# Interface mutations in a minibinder against a response regulator receiver domain

The target was a bacterial response regulator receiver domain-containing protein.

Target sequence: MRKRILIVEDNQQVAEAIVLSLEQAGYTTCVCADGTTAIEQLKSNTFHLVIIDLLLPFTSGMNVIKWSKTEFPTLPIIVLSSIIEENIVTHTFLMGAFDYISKPFKPSDLLQSINKALQQKN

Starting binder sequence: PNAFRFIRDLVKEVRKATSEEEAEEVIESFREKWREDRGEIGLSESRFEKAAELILSYIKEMLREQQ

The two are predicted to dock like this:
């Protein structure tokens, strides 16, 4: 069964790079550009993992993480963001993020984190 | 970076705590690990202590809400 990954990213070039890497690795993907749309997708569809940027229009990625972990406690969330401040990173782990990858990223690092997250038993 | 991984592991262990005292014991255990390996971890003392303070504050709030 192909795993389905939600990608929450407002930068089109970044989103397309993520999609290319993941689909070449055998995942199916869905892209949305803001937190409100991400929550709507999570309510309407089944996903096995979420990749999310903290810097989103109108809704902070942090709030989406908190909401998602409340509603879907076993759904792994990987943060992919240009923010490197440790207190922000700490907050994402406190909200339940599985991993935090800084931009710019190596596709191999993202794929490794995804593989690890999908093999985790919760 | 090794710093993010260290913080991730610290948060994971502190979230298992059922009391403020237990959370503080986990943080102290990780402080000892940080002291032994600070060059590889890449986290300064001030940044470690800020992270620890944030984590403890969060856990106190979480435990209070569970009552």
């Amino acid at each position: 069964m192909r795993k389905r990954i939600l990608i929450v990213e407002d930068n089109q070039q970044v989103a397309e790079a993520i999609v290319l890497s993941l689909e070449q690795a055998g995942y199916t993907t869905c892209v949305c550009a803001d937190g409100t749309t991400a929550i709507e997708q999570l309510k309407s569809n089944t996903f096995h993992l979420v990749i999310i940027d903290l810097l989103l229009p109108f809704t902070s990625g942090m709030n989406v993480i908190k909401w998602s972990k409340t509603e879907f406690p076993t759904l792994p969330i990987i943060v992919l963001s240009s923010i490197i401040e440790e207190n922000i990173v700490t907050h994402t782990f406190l909200m339940g993020a599985f991993d935090y990858i800084s931009k710019p990223f190596k596709p191999s690092d993202l794929l490794q984190s995804i593989n690890k997250a999908l093999q985790q038993k919760n | 970076p090794n710093a993010f991984r260290f913080i991730r592991d610290l948060v994971k262990e502190v979230r298992k705590a059922t009391s403020e005292e237990e959370a503080e014991e986990v943080i102290e255990s990780f402080r000892e690990k940080w002291r032994e390996d600070r060059g590889e971890i890449g986290l300064s003392e001030s940044r470690f202590e800020k992270a620890a303070e944030l984590i403890l504050s969060y856990i106190k709030e979480m435990l209070r809400e569970q009552q």

All structures and binding outcomes were computed, and none was measured.

## The faces of binder helices 1 and 3

Step 1 combined F4→D, R47→V and Y58→E. On binder helix 1, F4 had rested against target I84, V89 and Y100. On helix 3, R47 had formed a salt bridge with target E86, while Y58 had touched target L94 and M95 and hydrogen-bonded to the L94 backbone. The variant was predicted to be strongly affinity-lowering. No reliable complex emerged, possibly because carboxylates are costly to bury against nonpolar side chains.

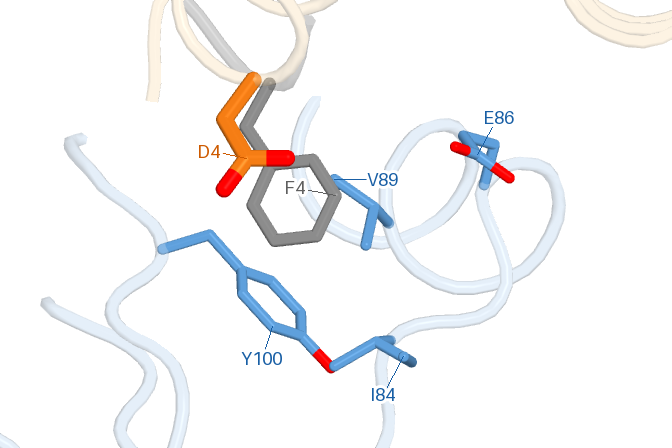
F4→D overlaid on the earlier pose, with the old side chain gray, the new one orange, and target I84, E86, V89 and Y100 blue. Only one of the repeated predictions is pictured each time, with dashes for its possible hydrogen bonds; a bond that most other predictions lack is treated as absent in the text.

Step 2 introduced R8→Q and R15→A on helix 1. R8 had touched target F93 and paired with D99, and R15 had hydrogen-bonded to the target's L94 backbone. With these mutations, predicted affinity fell sharply. Q8 kept the F93 contact but exchanged the salt bridge for a hydrogen bond to the target's F98 backbone. A15 made no lasting contact, and binder R5 approached target K116. Lost bonds and like-charge repulsion may both have contributed.

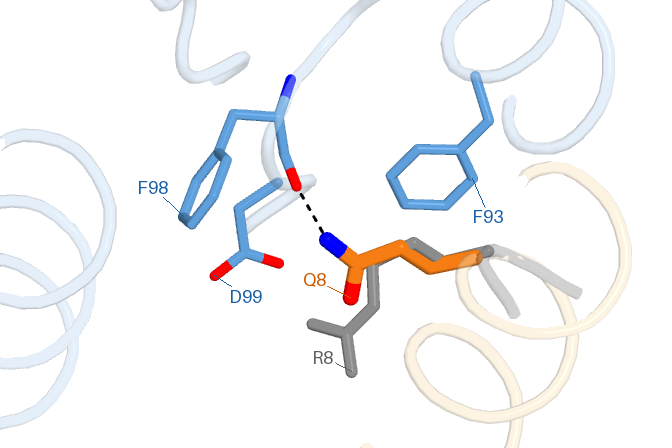
R8→Q beside target F93, F98 and D99.

Step 3 made R8→V, R47→E and L54→F. The arginines had paired with target D99 and E86, and L54 on helix 3 had met target N87 and T90. Compared with the working design, the variant was predicted to bind far more weakly. Its placement was uncertain, but repulsion between binder E47 and target E86 was one possible cause.

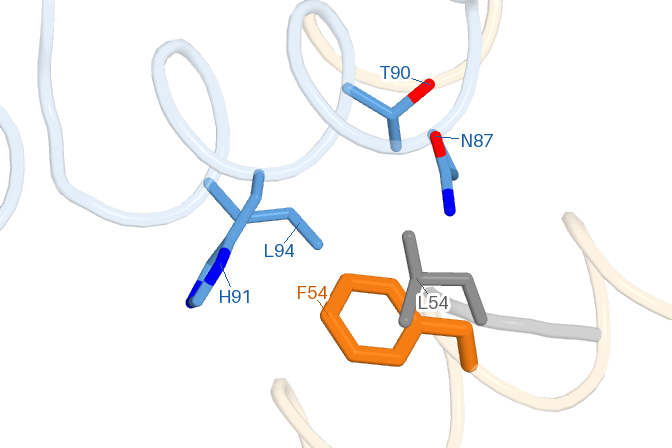
L54→F beside target N87, T90, H91 and L94.

Step 4 combined R8→Q, I55→V and Y58→R. On the target, R8 had contacted F93 and D99, I55 had contacted T90 and L94, and Y58 had contacted L94 and M95. The variant was expected to lose much of its affinity. The binder shifted, with Q8 bonding to the target's Y100 backbone, V55 meeting T90 and F93, and R58 meeting F93 and L94. Binder V11 and R15 both let go of L94, suggesting a poorer fit for helix 1.

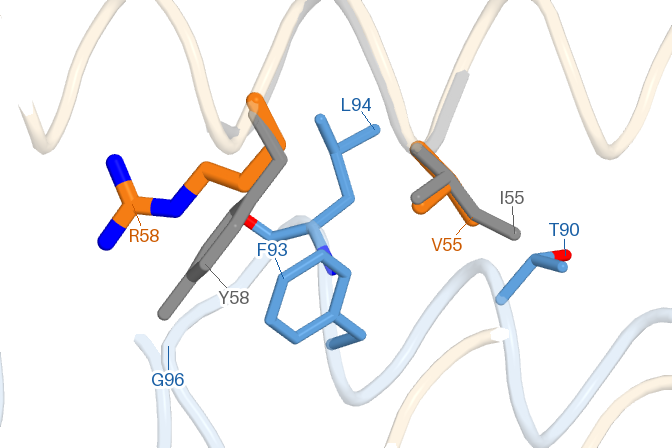
Y58→R and I55→V near target T90, F93, L94 and G96, with the old binder overlaid on the new pose.

Step 5 introduced R47→Q and L54→I, replacing the salt-bridge partner of target E86 and the leucine against target N87 and T90. The variant was predicted to be affinity-enhancing and became the working design. Q47 touched and hydrogen-bonded to E86, I54 additionally reached target H91, and binder K50 met N87, although Y58 lost its hydrogen bond. Broader packing along helix 3 may have outweighed the lost bonds.

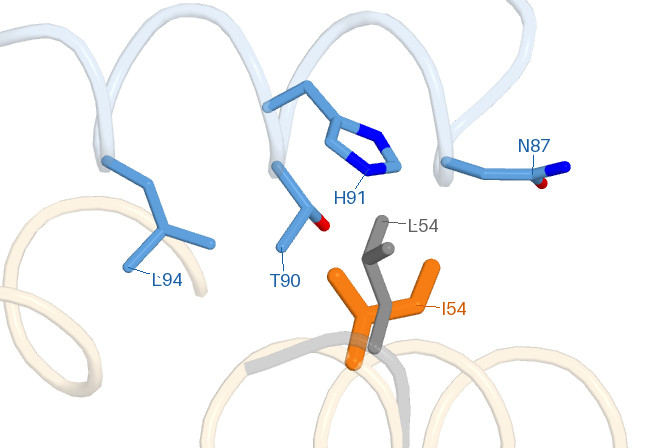
L54→I beside target N87, T90, H91 and L94.

## Polar contacts and their neighbors

Step 6 made R8→K and R15→K, where the arginines had engaged target F93, D99 and the L94 backbone. With both lysines introduced, predicted affinity held about steady, and neither was kept. K8 stayed against F93 and bonded to the target's F98 backbone instead of D99. K15 preserved the backbone bond and added packing against L94, while binder K50 left target N87. Lysine apparently covered much of arginine's role.

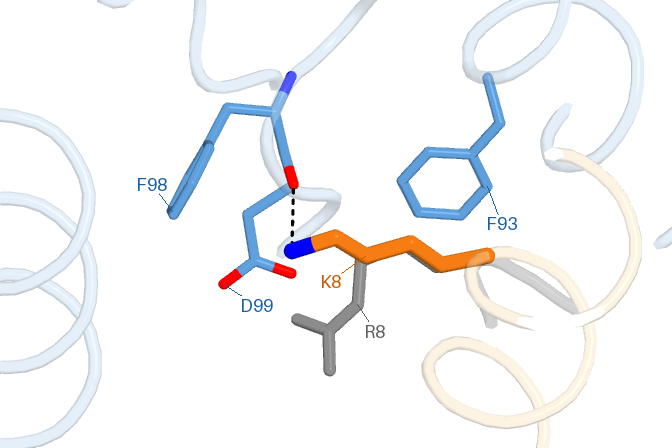
R8→K beside target F93, F98 and D99.

Step 7 paired R8→K, facing target F93 and D99, with Y58→H, facing target L94 and M95. The variant and the working design were predicted to bind about equally, so the latter stayed. K8 behaved as before, and H58 touched only L94, suggesting that the M95 contact was dispensable.

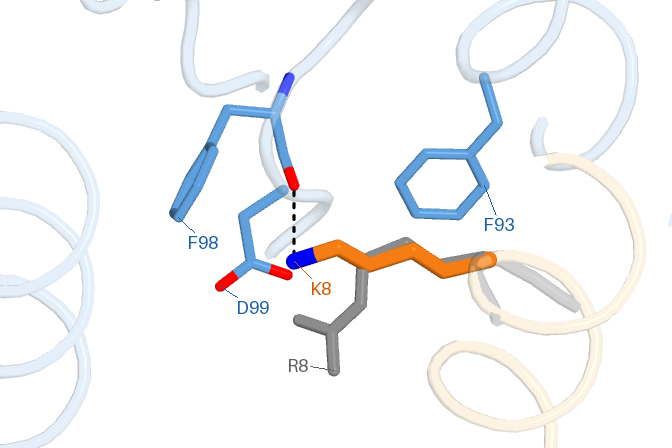
R8→K with target F93, F98 and D99.

Step 8 combined Q47→R and I54→V. Q47 had hydrogen-bonded to target E86, and I54 had spanned target N87, T90 and H91. The variant was expected to lose affinity. The salt bridge returned, but binder V54 and K50 both lacked contact with N87. Valine, one carbon smaller than isoleucine, probably filled this site less well.

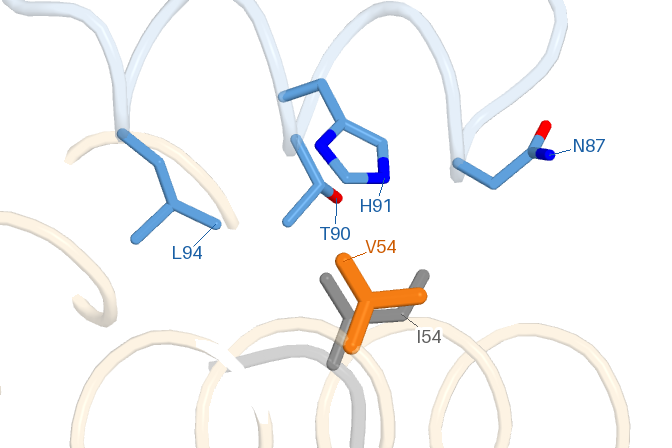
I54→V beside target N87, T90, H91 and L94.

## Around the nonpolar face of helix 1

Step 9 made F4→L, I7→V and R8→K. F4 had covered target I84, V89 and Y100, I7 had lain against E86 and T90, and R8 had engaged F93 and D99. The variant was predicted to be strongly affinity-lowering. It could not be placed reliably. Since K8 had been tolerated, trimming the two nonpolar side chains was the likelier cause.

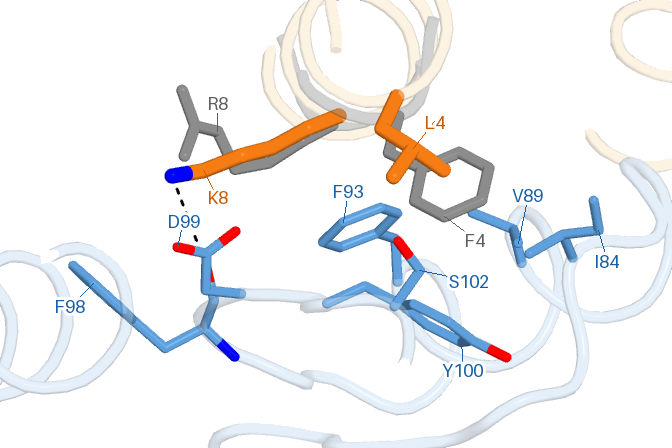
F4→L and R8→K near target I84, V89, F93, D99 and Y100.

Step 10 introduced I7→S and R15→D, whose predecessors had contacted target E86, T90 and the L94 backbone. With these mutations, computed affinity dropped steeply. No dependable binding geometry was found. Serine offers little nonpolar surface and aspartate cannot donate a hydrogen bond to a backbone carbonyl, so either could have contributed.

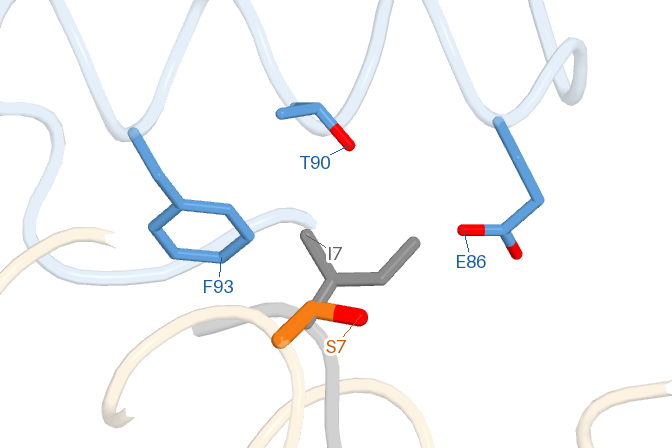
I7→S beside target E86, T90 and F93.

Step 11 paired F4→Y with V11→I. F4 had touched target I84, V89 and Y100, and V11 had touched target F93 and L94. Against the working design, the variant's modelled binding was far weaker. Y4 lost I84, while I11 added target T90. These modest changes did not fully explain the loss, though the added hydroxyl or extra bulk may have fitted poorly.

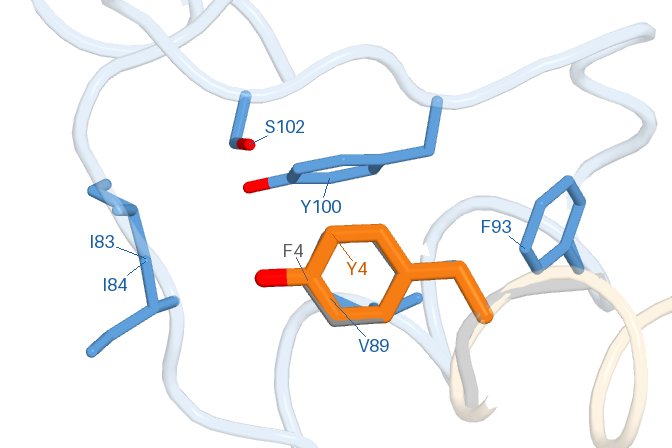
F4→Y near target I84, V89, F93 and Y100.

Step 12 combined F4→D, I55→T and Y58→W. F4 had occupied the target's I84, V89 and Y100 patch, while I55 and Y58 had together covered target T90, L94 and M95. The variant was expected to lose a great deal of affinity. The complex was left unresolved. As in step 1, charge at a nonpolar site was a plausible but unisolated cause.

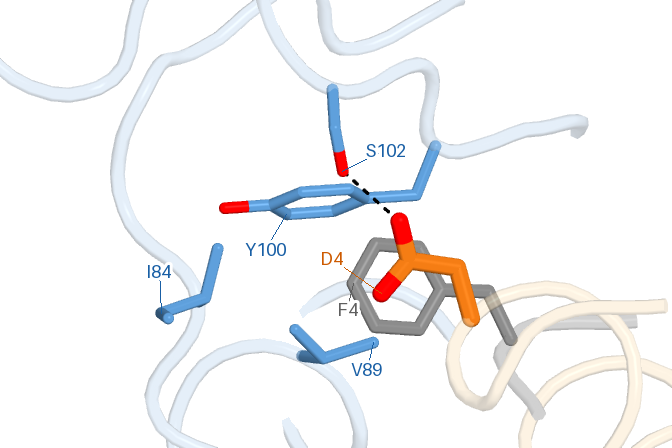
F4→D beside target I84, V89, Y100 and S102.

## Along the target helix from E86 to M95

Step 13 made L10→M, R15→K and K50→S. L10 on helix 1 had no consistent target contact, R15 had bonded to the target's L94 backbone, and K50 had touched target N87. The variant was predicted to be affinity-enhancing, and all three mutations entered the working design. M10 also lacked a consistent contact, K15 kept the bond and leaned on L94, and S50 only grazed target E86. The contacts did not clearly explain the gain, since K15 had made the same ones in step 6.

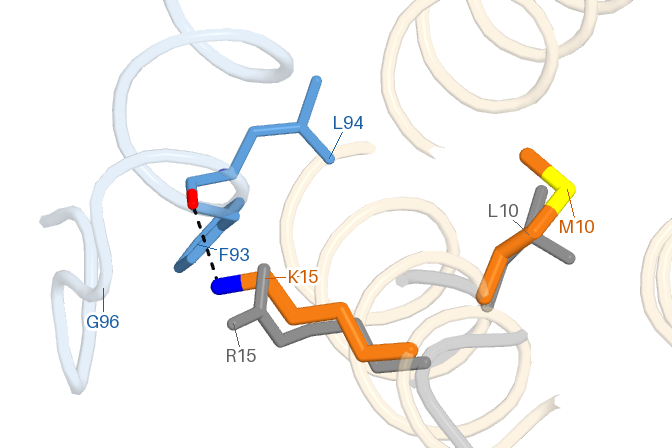
R15→K and L10→M with target F93, L94 and G96.

Step 14 introduced I7→V and Q47→L. Both old residues had touched target E86, and I7 had also touched T90. With this pair, predicted affinity fell sharply. V7 reached only T90, while L47 remained against E86. Shorter reach at position 7, or a nonpolar neighbor for the E86 carboxylate, may have been responsible.

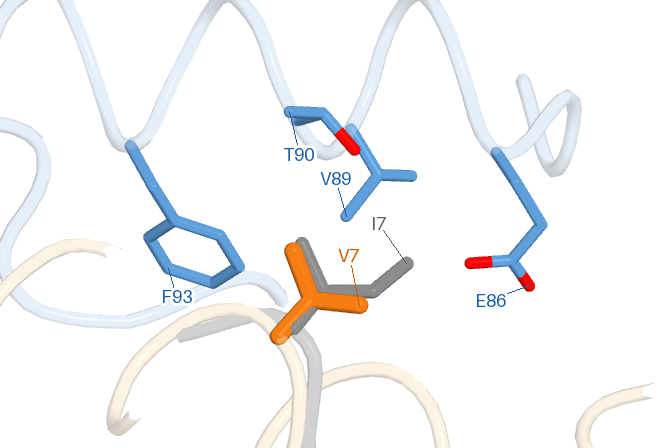
I7→V beside target E86, V89, T90 and F93.

Step 15 paired S50→H with Y58→V. S50 had brushed target E86, and Y58 had covered target L94 and M95. The variant was predicted to bind about as well as the working design, which was retained. H50 hydrogen-bonded to E86 and touched target N87, whereas V58 kept only L94. The effects may have been small or offsetting.

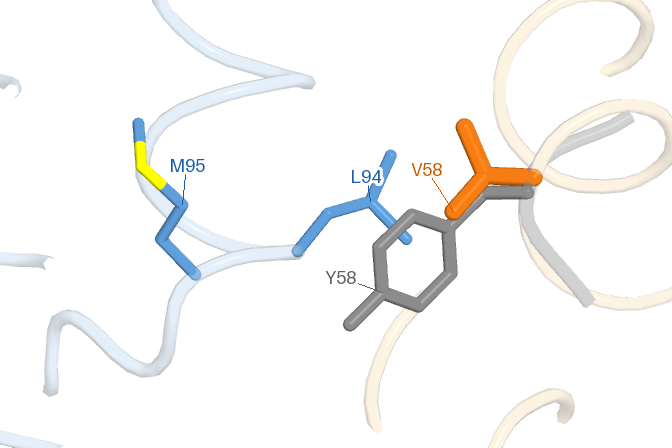
Y58→V beside target L94 and M95.

Step 16 combined F4→I, facing target I84, V89 and Y100, with R8→K, facing target F93 and D99. The variant was expected to keep roughly the working design's affinity and was not adopted. I4 exchanged I84 for F93, and K8 kept both partners while adding the target's F98 backbone. Binder I7 gained V89, and Y58 traded target M95 for the L94 backbone bond. Isoleucine apparently preserved enough nonpolar packing.

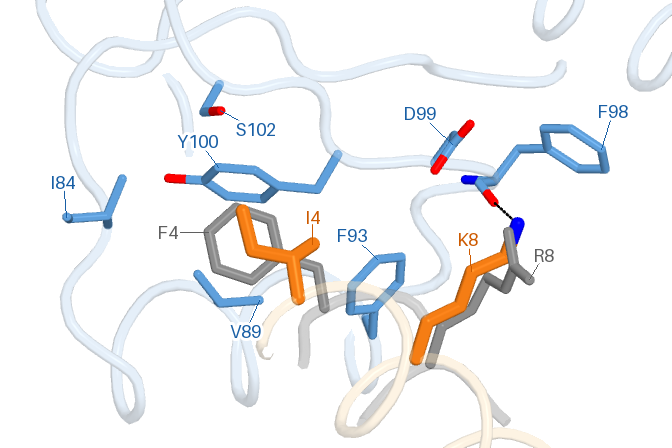
F4→I and R8→K near target I84, V89, F93, F98, D99 and Y100.

Step 17 made V11→P and I54→L. V11 had contacted target F93 and L94, and I54 had contacted target N87, T90 and H91. The variant was predicted to be strongly affinity-lowering. No trustworthy arrangement emerged. Proline probably disrupted helix 1, since the starting design had accommodated L54.

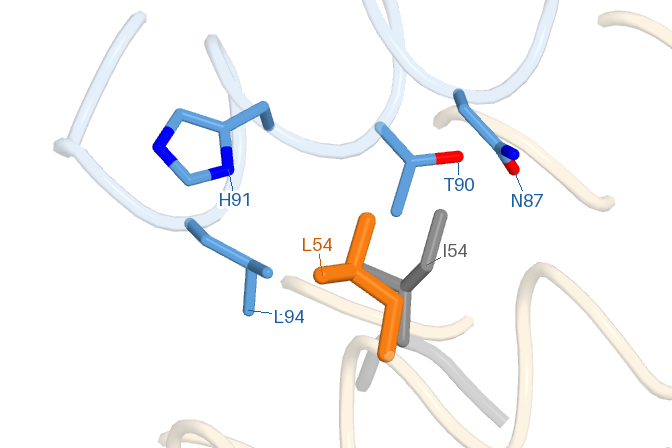
I54→L beside target N87, T90, H91 and L94.

## The complete interface

The best design came from step 13 and carried L10→M, R15→K, R47→Q, K50→S and L54→I. Its interface was modelled with confidence, and its predicted binding was far stronger than that of the starting binder.

Final binder sequence: PNAFRFIRDMVKEVKKATSEEEAEEVIESFREKWREDRGEIGLSESQFESAAEIILSYIKEMLREQQ

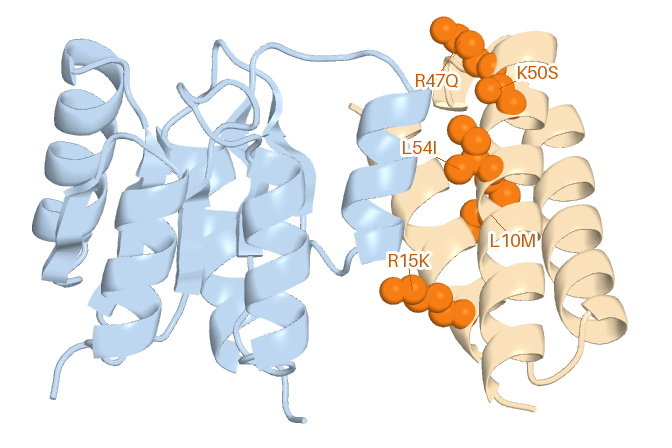
The final complex, with the target pale blue, the binder pale orange, and side chains that differ from the start as orange spheres.

The predictions favored a nonpolar binder core: phenylalanine or isoleucine at position 4 against target V89 and Y100, with binder I7, V11, I54 and I55 along the target helix bearing T90, F93 and L94. Around it, they favored arginine or lysine at position 8 near target F93 and D99, and at position 15 by the L94 backbone. Binder Q47, facing target E86, was favored together with I54. Position 58 appeared more permissive, accepting histidine or valine alongside other mutations.

The predictions disfavored variants with acidic residues at binder positions 4, 15, 47 or 58, an uncharged residue at 8, smaller side chains at 7, 54 or 55, proline at 11, or Y4 with I11. Because every step changed several residues, these preferences remained inferences from combinations.